Target, the DUF35 domain-containing scaffold protein of Methanocaldococcus jannaschii: MGIKYLLRDKMVVRSWRHIKERYCLIGVRCKNCGTVYFPSREICPKCRRKTEFEEIKLSGKGKVYTYSVVHVAPKDFEKQAPYVIAIIELEEGARITGQIVDCKPEDVYIGMQVEAVFRRIKEDGDDGVITYGYKFKPIEN

Starting minibinder: HYYPYFKSKEDFFELMYMYYVQMYAAQGVFEDEPDEDQEREIQRSIKEFARYNNPPKMYNYLFQ

Co-folded model of the target and the binder:
Amino acid sequence: MGIKYLLRDKMVVRSWRHIKERYCLIGVRCKNCGTVYFPSREICPKCRRKTEFEEIKLSGKGKVYTYSVVHVAPKDFEKQAPYVIAIIELEEGARITGQIVDCKPEDVYIGMQVEAVFRRIKEDGDDGVITYGYKFKPIEN
Amino acid sequence: HYYPYFKSKEDFFELMYMYYVQMYAAQGVFEDEPDEDQEREIQRSIKEFARYNNPPKMYNYLFQ
């Protein structure tokens, strides 16, 4: 079962680096079928061919599609545990992966409404902690 | 079901794959897409994550 299905719809890794450094929440919309994707790509998975894309600024608002609580973090992330990672289904239909913040992990649930916030946090002494430029917080009142 | 965090195995694996791909790409492990050895490492990382972050019953469900 595993990962094979996910590889059929993979994105170019270079696009992930650009999101980190230049633009957060800039997706693309296929001009042929209208499907919105994040991050950018050259081949539309739905049309299964190279198509024209236009850039679209994503609202950053969506709902938790799936999530996991990280209690035992990967190497180099141990100080951040516990934290929540999730796939967010944005209003535009695109899916984006990010950390959920500003709430207790036990309060997260599938369907919870969230919005993007951009957090830049430097640790003491310029220790080189790299952030991804966005996280998601619950939408309240 | 006993799946408080996801509705299916596929959802769990999609999340884990995207998490590790983003993490390794940000660390400069690969430039474009992972090769066979890097895919194997990602799969090992996912299995280890699932082992240590889920109850044993959930782990068994995911890998059966």

All structures here, and all verdicts on whether binding rises, falls or holds, are computed rather than measured.

## Mutant 1: Y19F

Binder Y19, in helix 1, rests against target P74, Y83 and I85 and hydrogen-bonds to Y83. If you make Y19F, predicted binding drops sharply, so the starting design remains the incumbent. The mutant cannot be placed on the target with confidence. Since only the hydroxyl is removed, its hydrogen bond may help seat the starting pose.

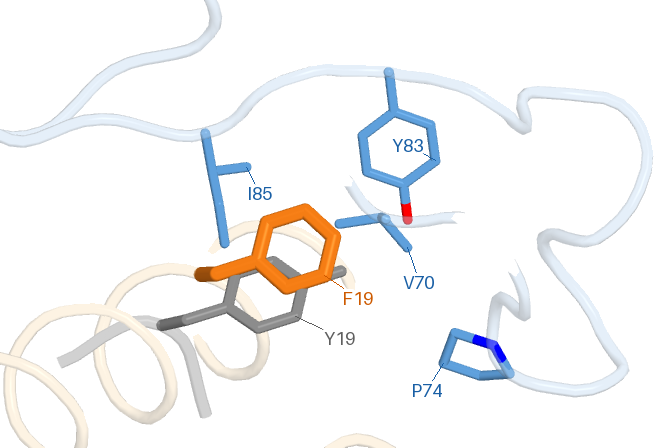
Y19F beside target V70, P74, Y83 and I85, with the old side chain gray, the new one orange and target residues blue. Throughout, dashed lines are the polar contacts of just the one model drawn; the text goes by what most predictions agree on, which may be fewer bonds.

## Mutant 2: Q38N

Binder Q38, in helix 2, has no lasting contact with the target. Q38N probably makes little difference to modelled binding, and it is not kept. The shorter amide finds no partner either, which may explain the tolerance, although the pose moves and helix 1 trades contact with target P74 for contact near L7 and M11.

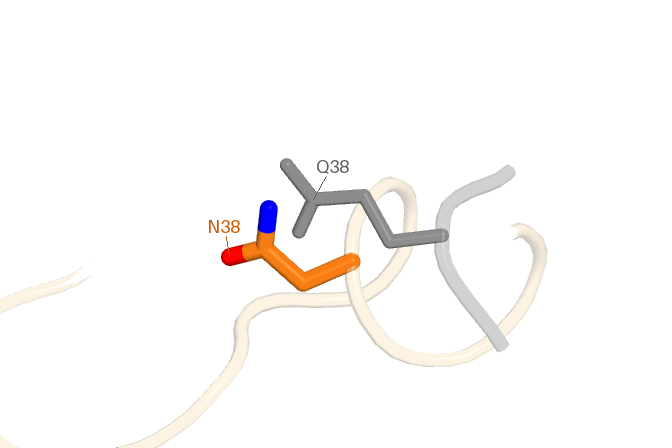
Q38N, with no target residue near enough to draw.

## Mutant 3: K7R/D37E/K57E

Binder K7, in the opening loop, touches target I110, while D37 in helix 2 and K57 in helix 3 have no steady partners. Swapping in K7R/D37E/K57E is predicted to give a stronger binder, which becomes the incumbent. R7 reaches target Y65 as well as I110, and the new glutamates stay free. Arginine's flat guanidinium group may suit an aromatic neighbour, but no substitution can be credited alone.

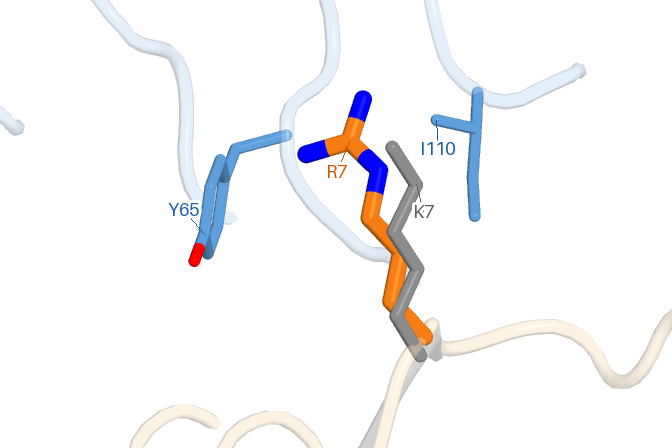
K7R beside target Y65 and I110.

## Mutant 4: Q43A

Binder Q43, in helix 2, only grazes target I3. If you make Q43A, computed binding goes up slightly, and the substitution is carried forward. Alanine brushes target M1 and I3, and binder F13 picks up target L6. Such marginal contacts do not clearly explain the gain.

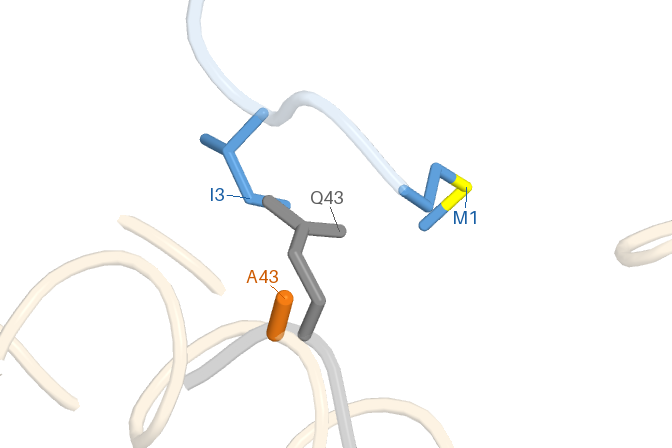
Q43A near target M1 and I3.

## Mutant 5: N54F

Binder N54 lies in the loop after helix 2, without a stable target contact. N54F probably impairs binding, according to the prediction, and is dropped. The ring just skims target S68. The binder's opening loop gains contacts along target S68, V69 and H71, but R7 loses target Y65 and I110. The added bulk seems to disturb existing contacts while burying little surface itself.

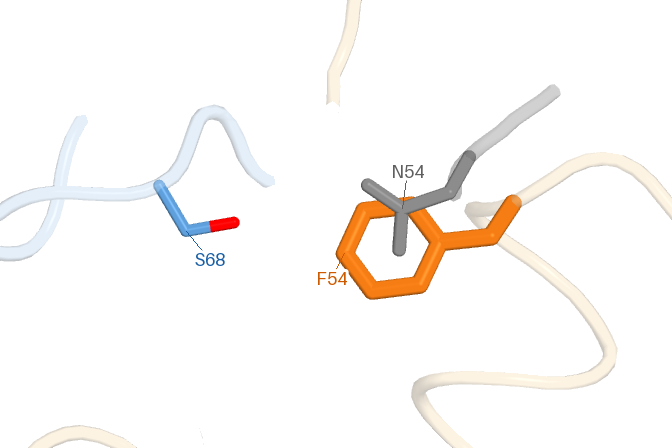
N54F near target S68.

## Mutant 6: E14D

Binder E14, in helix 1, lies against target I87 and forms a salt bridge with target R95. Swapping in E14D is expected to leave a weaker binder, so the incumbent stands. Aspartate pairs with target K10 instead, and binder Q22 loses a hydrogen bond to the backbone of target T97. The charge is unchanged, which suggests that glutamate's extra length is needed to reach across I87 to R95.

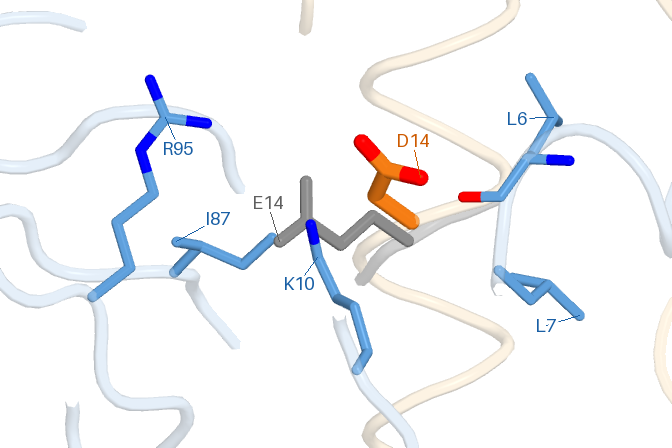
E14D among target L6, L7, K10, I87 and R95.

## Mutant 7: Y17R

Binder Y17, in helix 1, leans on target L7. If you make Y17R, predicted binding goes up, and this mutant takes over as incumbent. Arginine holds no steady contact of its own, but the pose shifts: binder M18 settles against target I87, R95 and I96, while binder D11 leaves target Y65 and binder F13 leaves target L6. The benefit is plausibly indirect, with loss of the ring freeing helix 1 to sit better on the target's strands.

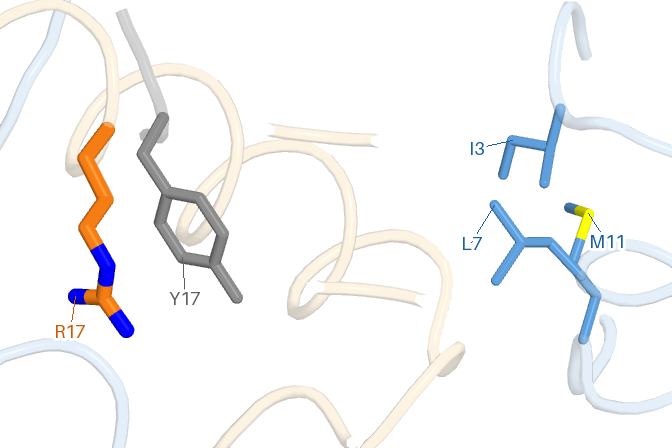
Y17R with target I3, L7 and M11.

## Mutant 8: A43Q

In the incumbent, binder A43 in helix 2 no longer has a regular target contact. The reversion A43Q probably improves modelled binding a little, and it is kept. Glutamine finds no partner either, and binder Q22 loses a hydrogen bond to the backbone of target R95, so the contacts offer no explanation. With small gains in both directions, this position shows no consistent preference.

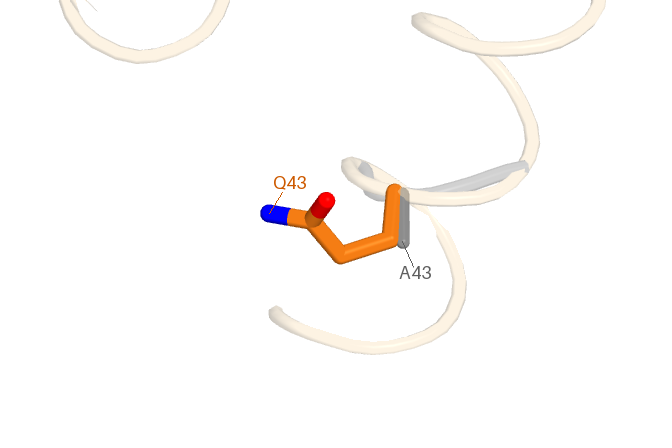
A43Q, with no target residue close enough to show.

## Mutant 9: E37D

Binder E37, in helix 2, makes no persistent contact with the target. Swapping in E37D is predicted to leave an about equally good binder, and the incumbent retains E37. Aspartate is also unengaged, though binder Y5 gains a backbone hydrogen bond with target Y67 and binder A26 meets target R22. The result hints that D37E contributed little to mutant 3.

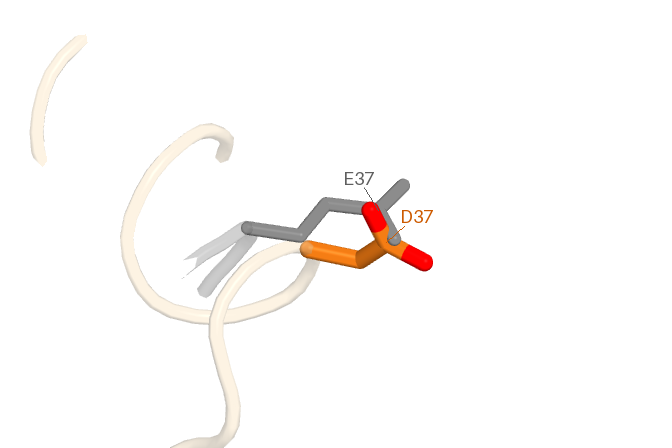
E37D, with no target residue in drawing range.

## Mutant 10: Q22E

Binder Q22, in helix 1, sits against target T97 and hydrogen-bonds to its side chain and backbone. If you make Q22E, computed binding falls steeply, and the substitution is rejected. In an altered pose, glutamate touches target I3 and forms a salt bridge with target R22, while binder M18 loses target R95 and I96. A carboxylate cannot donate hydrogen bonds as the amide can, which likely undoes the hold on T97.

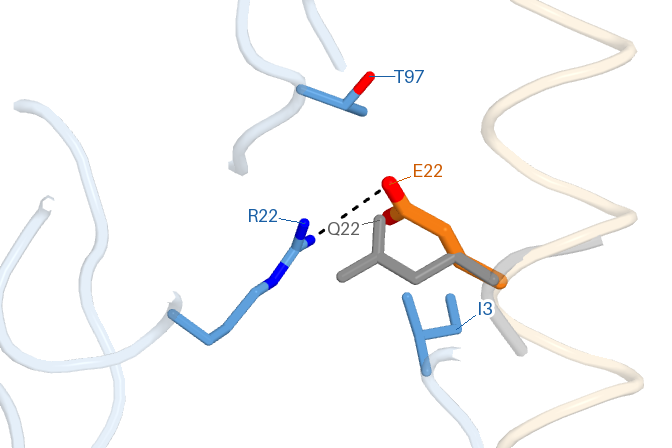
Q22E with target I3, R22 and T97, the old binder superposed on the new pose.

## Mutant 11: M18E

Binder M18, in helix 1, nestles among target I87, R95, I96 and T97. M18E is predicted to impair binding severely and is not kept. Glutamate retains only T97, the binder moves, and its Y19 loses target T97 and G98. Despite the nearby arginine, this patch appears to need a flexible nonpolar side chain, probably because burying a charge is costly.

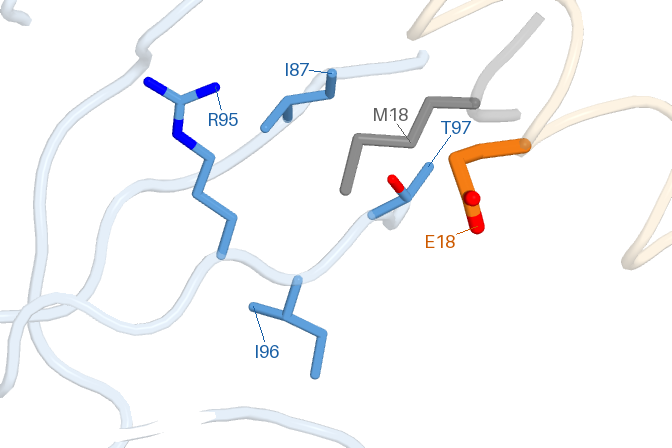
M18E beside target I87, R95, I96 and T97.

## Mutant 12: R7K/R17Y/N54M

Binder R7 hydrogen-bonds to the backbone of target Y65 and touches I110, whereas binder R17 in helix 1 and loop residue N54 lack steady partners. Swapping in R7K/R17Y/N54M is expected to leave a much weaker binder, and the incumbent holds. K7 keeps only I110, Y17 meets target L6, and M54 stays free. The pose changes, pulling binder M18 off target I87, R95 and I96. This fits a reversal of the Y17R gain, though the substitutions cannot be separated here.

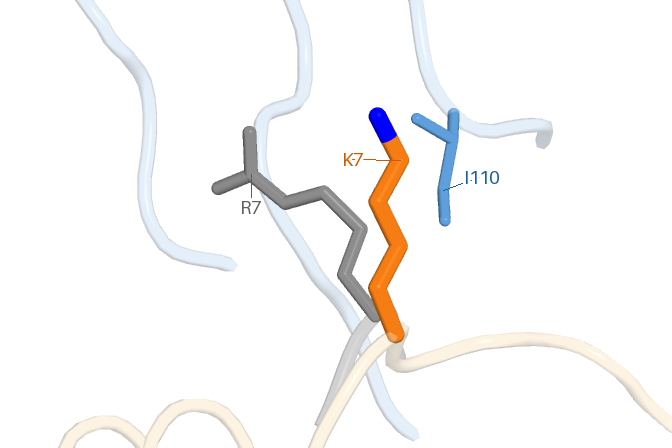
R7K beside target I110, the old binder superposed on the new pose.

## Mutant 13: L15I

Binder L15, in helix 1, fits against target Y67, S68, I85, A86 and I87. If you make L15I, predicted binding goes down a long way, so leucine stays. Isoleucine covers much the same patch, exchanging S68 for T66, but the pose moves and binder Y5 and R7 lose contacts with target Y67, Y65 and I110. Branching next to the backbone may fit this surface poorly, and it is also less favorable in a helix.

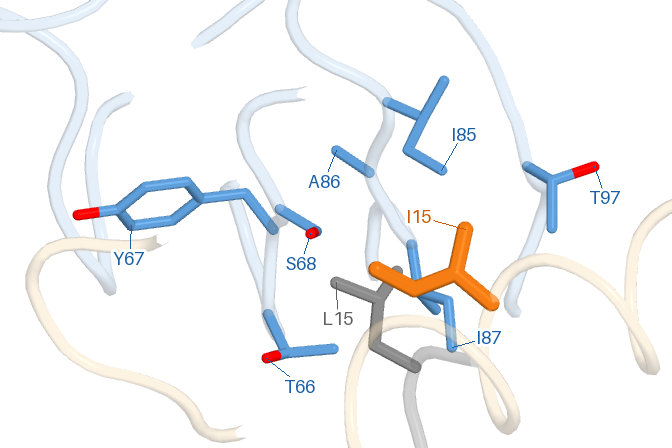
L15I among target T66, Y67, S68, I85, A86, I87 and T97.

## Mutant 14: R7E/M18E/A26I

Binder R7 holds target Y65 and I110, binder M18 covers target I87 and R95 to T97, and binder A26, late in helix 1, grazes target H18. R7E/M18E/A26I probably weakens modelled binding greatly and is discarded. In the shifted pose, E7 keeps only I110, E18 keeps only T97, and I26 meets target I121. M18E was very damaging alone and could account for the loss, leaving the effects of the other two uncertain.

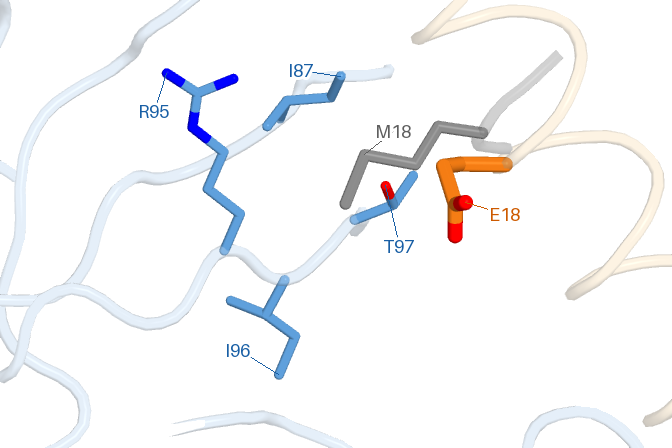
M18E in the triple mutant, with target I87, R95, I96 and T97.

## Mutant 15: Y5D/Y20F/D32G

Binder loop residue Y5 lies along target Y67 and S68, and Y20 in helix 1 touches target F77. Binder D32, in the loop after that helix, contacts target R41 and the like-charged E42, and hydrogen-bonds to the backbone of E42 and I43. Swapping in Y5D/Y20F/D32G is predicted to leave a far weaker binder, so the incumbent is unchanged. In a displaced pose, D5 pairs its backbone with target Y67, F20 touches target P74 and F77, and G32 has no lasting contact. Losing the D32 anchor is a plausible cause, but it was not tested alone.

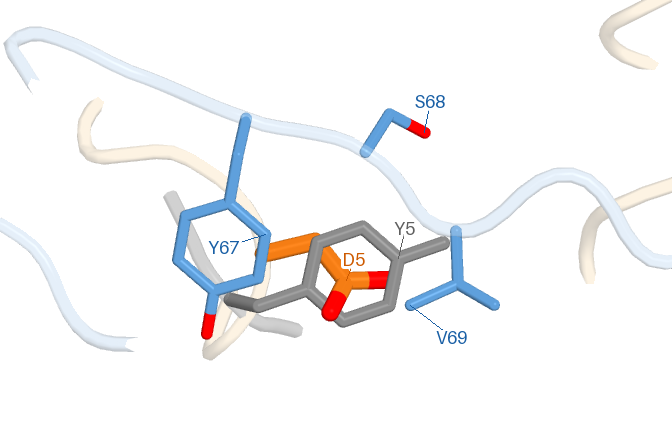
Y5D beside target Y67, S68 and V69.

## The final design

The best design is mutant 8, which differs from the start by K7R/Y17R/D37E/K57E. It is predicted to bind far better than the start, and its interface is modelled with confidence.

Final sequence: HYYPYFRSKEDFFELMRMYYVQMYAAQGVFEDEPDEEQEREIQRSIKEFARYNNPPEMYNYLFQ

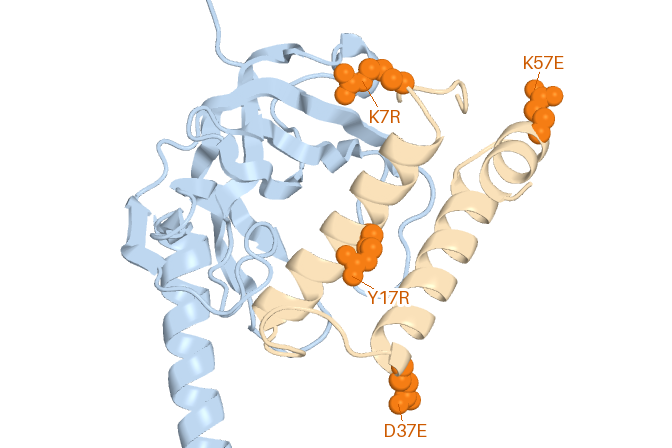
The final complex, with the target pale blue, the binder pale orange and side chains that differ from the start as orange spheres.

## What the target wants

The predictions favor binder helix 1 lying across the target's strands. They prefer leucine at 15 against target Y67 and I85 to I87, and nonpolar methionine at 18 against target I87 and R95 to T97. On either side, they favor a full-length glutamate at 14 for target R95 and a neutral amide at 22 for target T97. Tyrosine is preferred at 19, although that comparison comes from the starting pose, whose bond to target Y83 is absent from the final model.

Arginine is favored over tyrosine at binder position 17, apparently through the pose. Binder R7, D32 and N53 hydrogen-bond to the target's backbone, but their individual worth is untested. Binder positions 37, 38 and 43 tolerate the modest changes tried.

The predictions argue against a negative charge at binder positions 18 or 22 and a bulky ring at 54. They also disfavor the seemingly conservative E14D, L15I and Y19F, suggesting that reach, branching and a single hydroxyl all matter on this surface.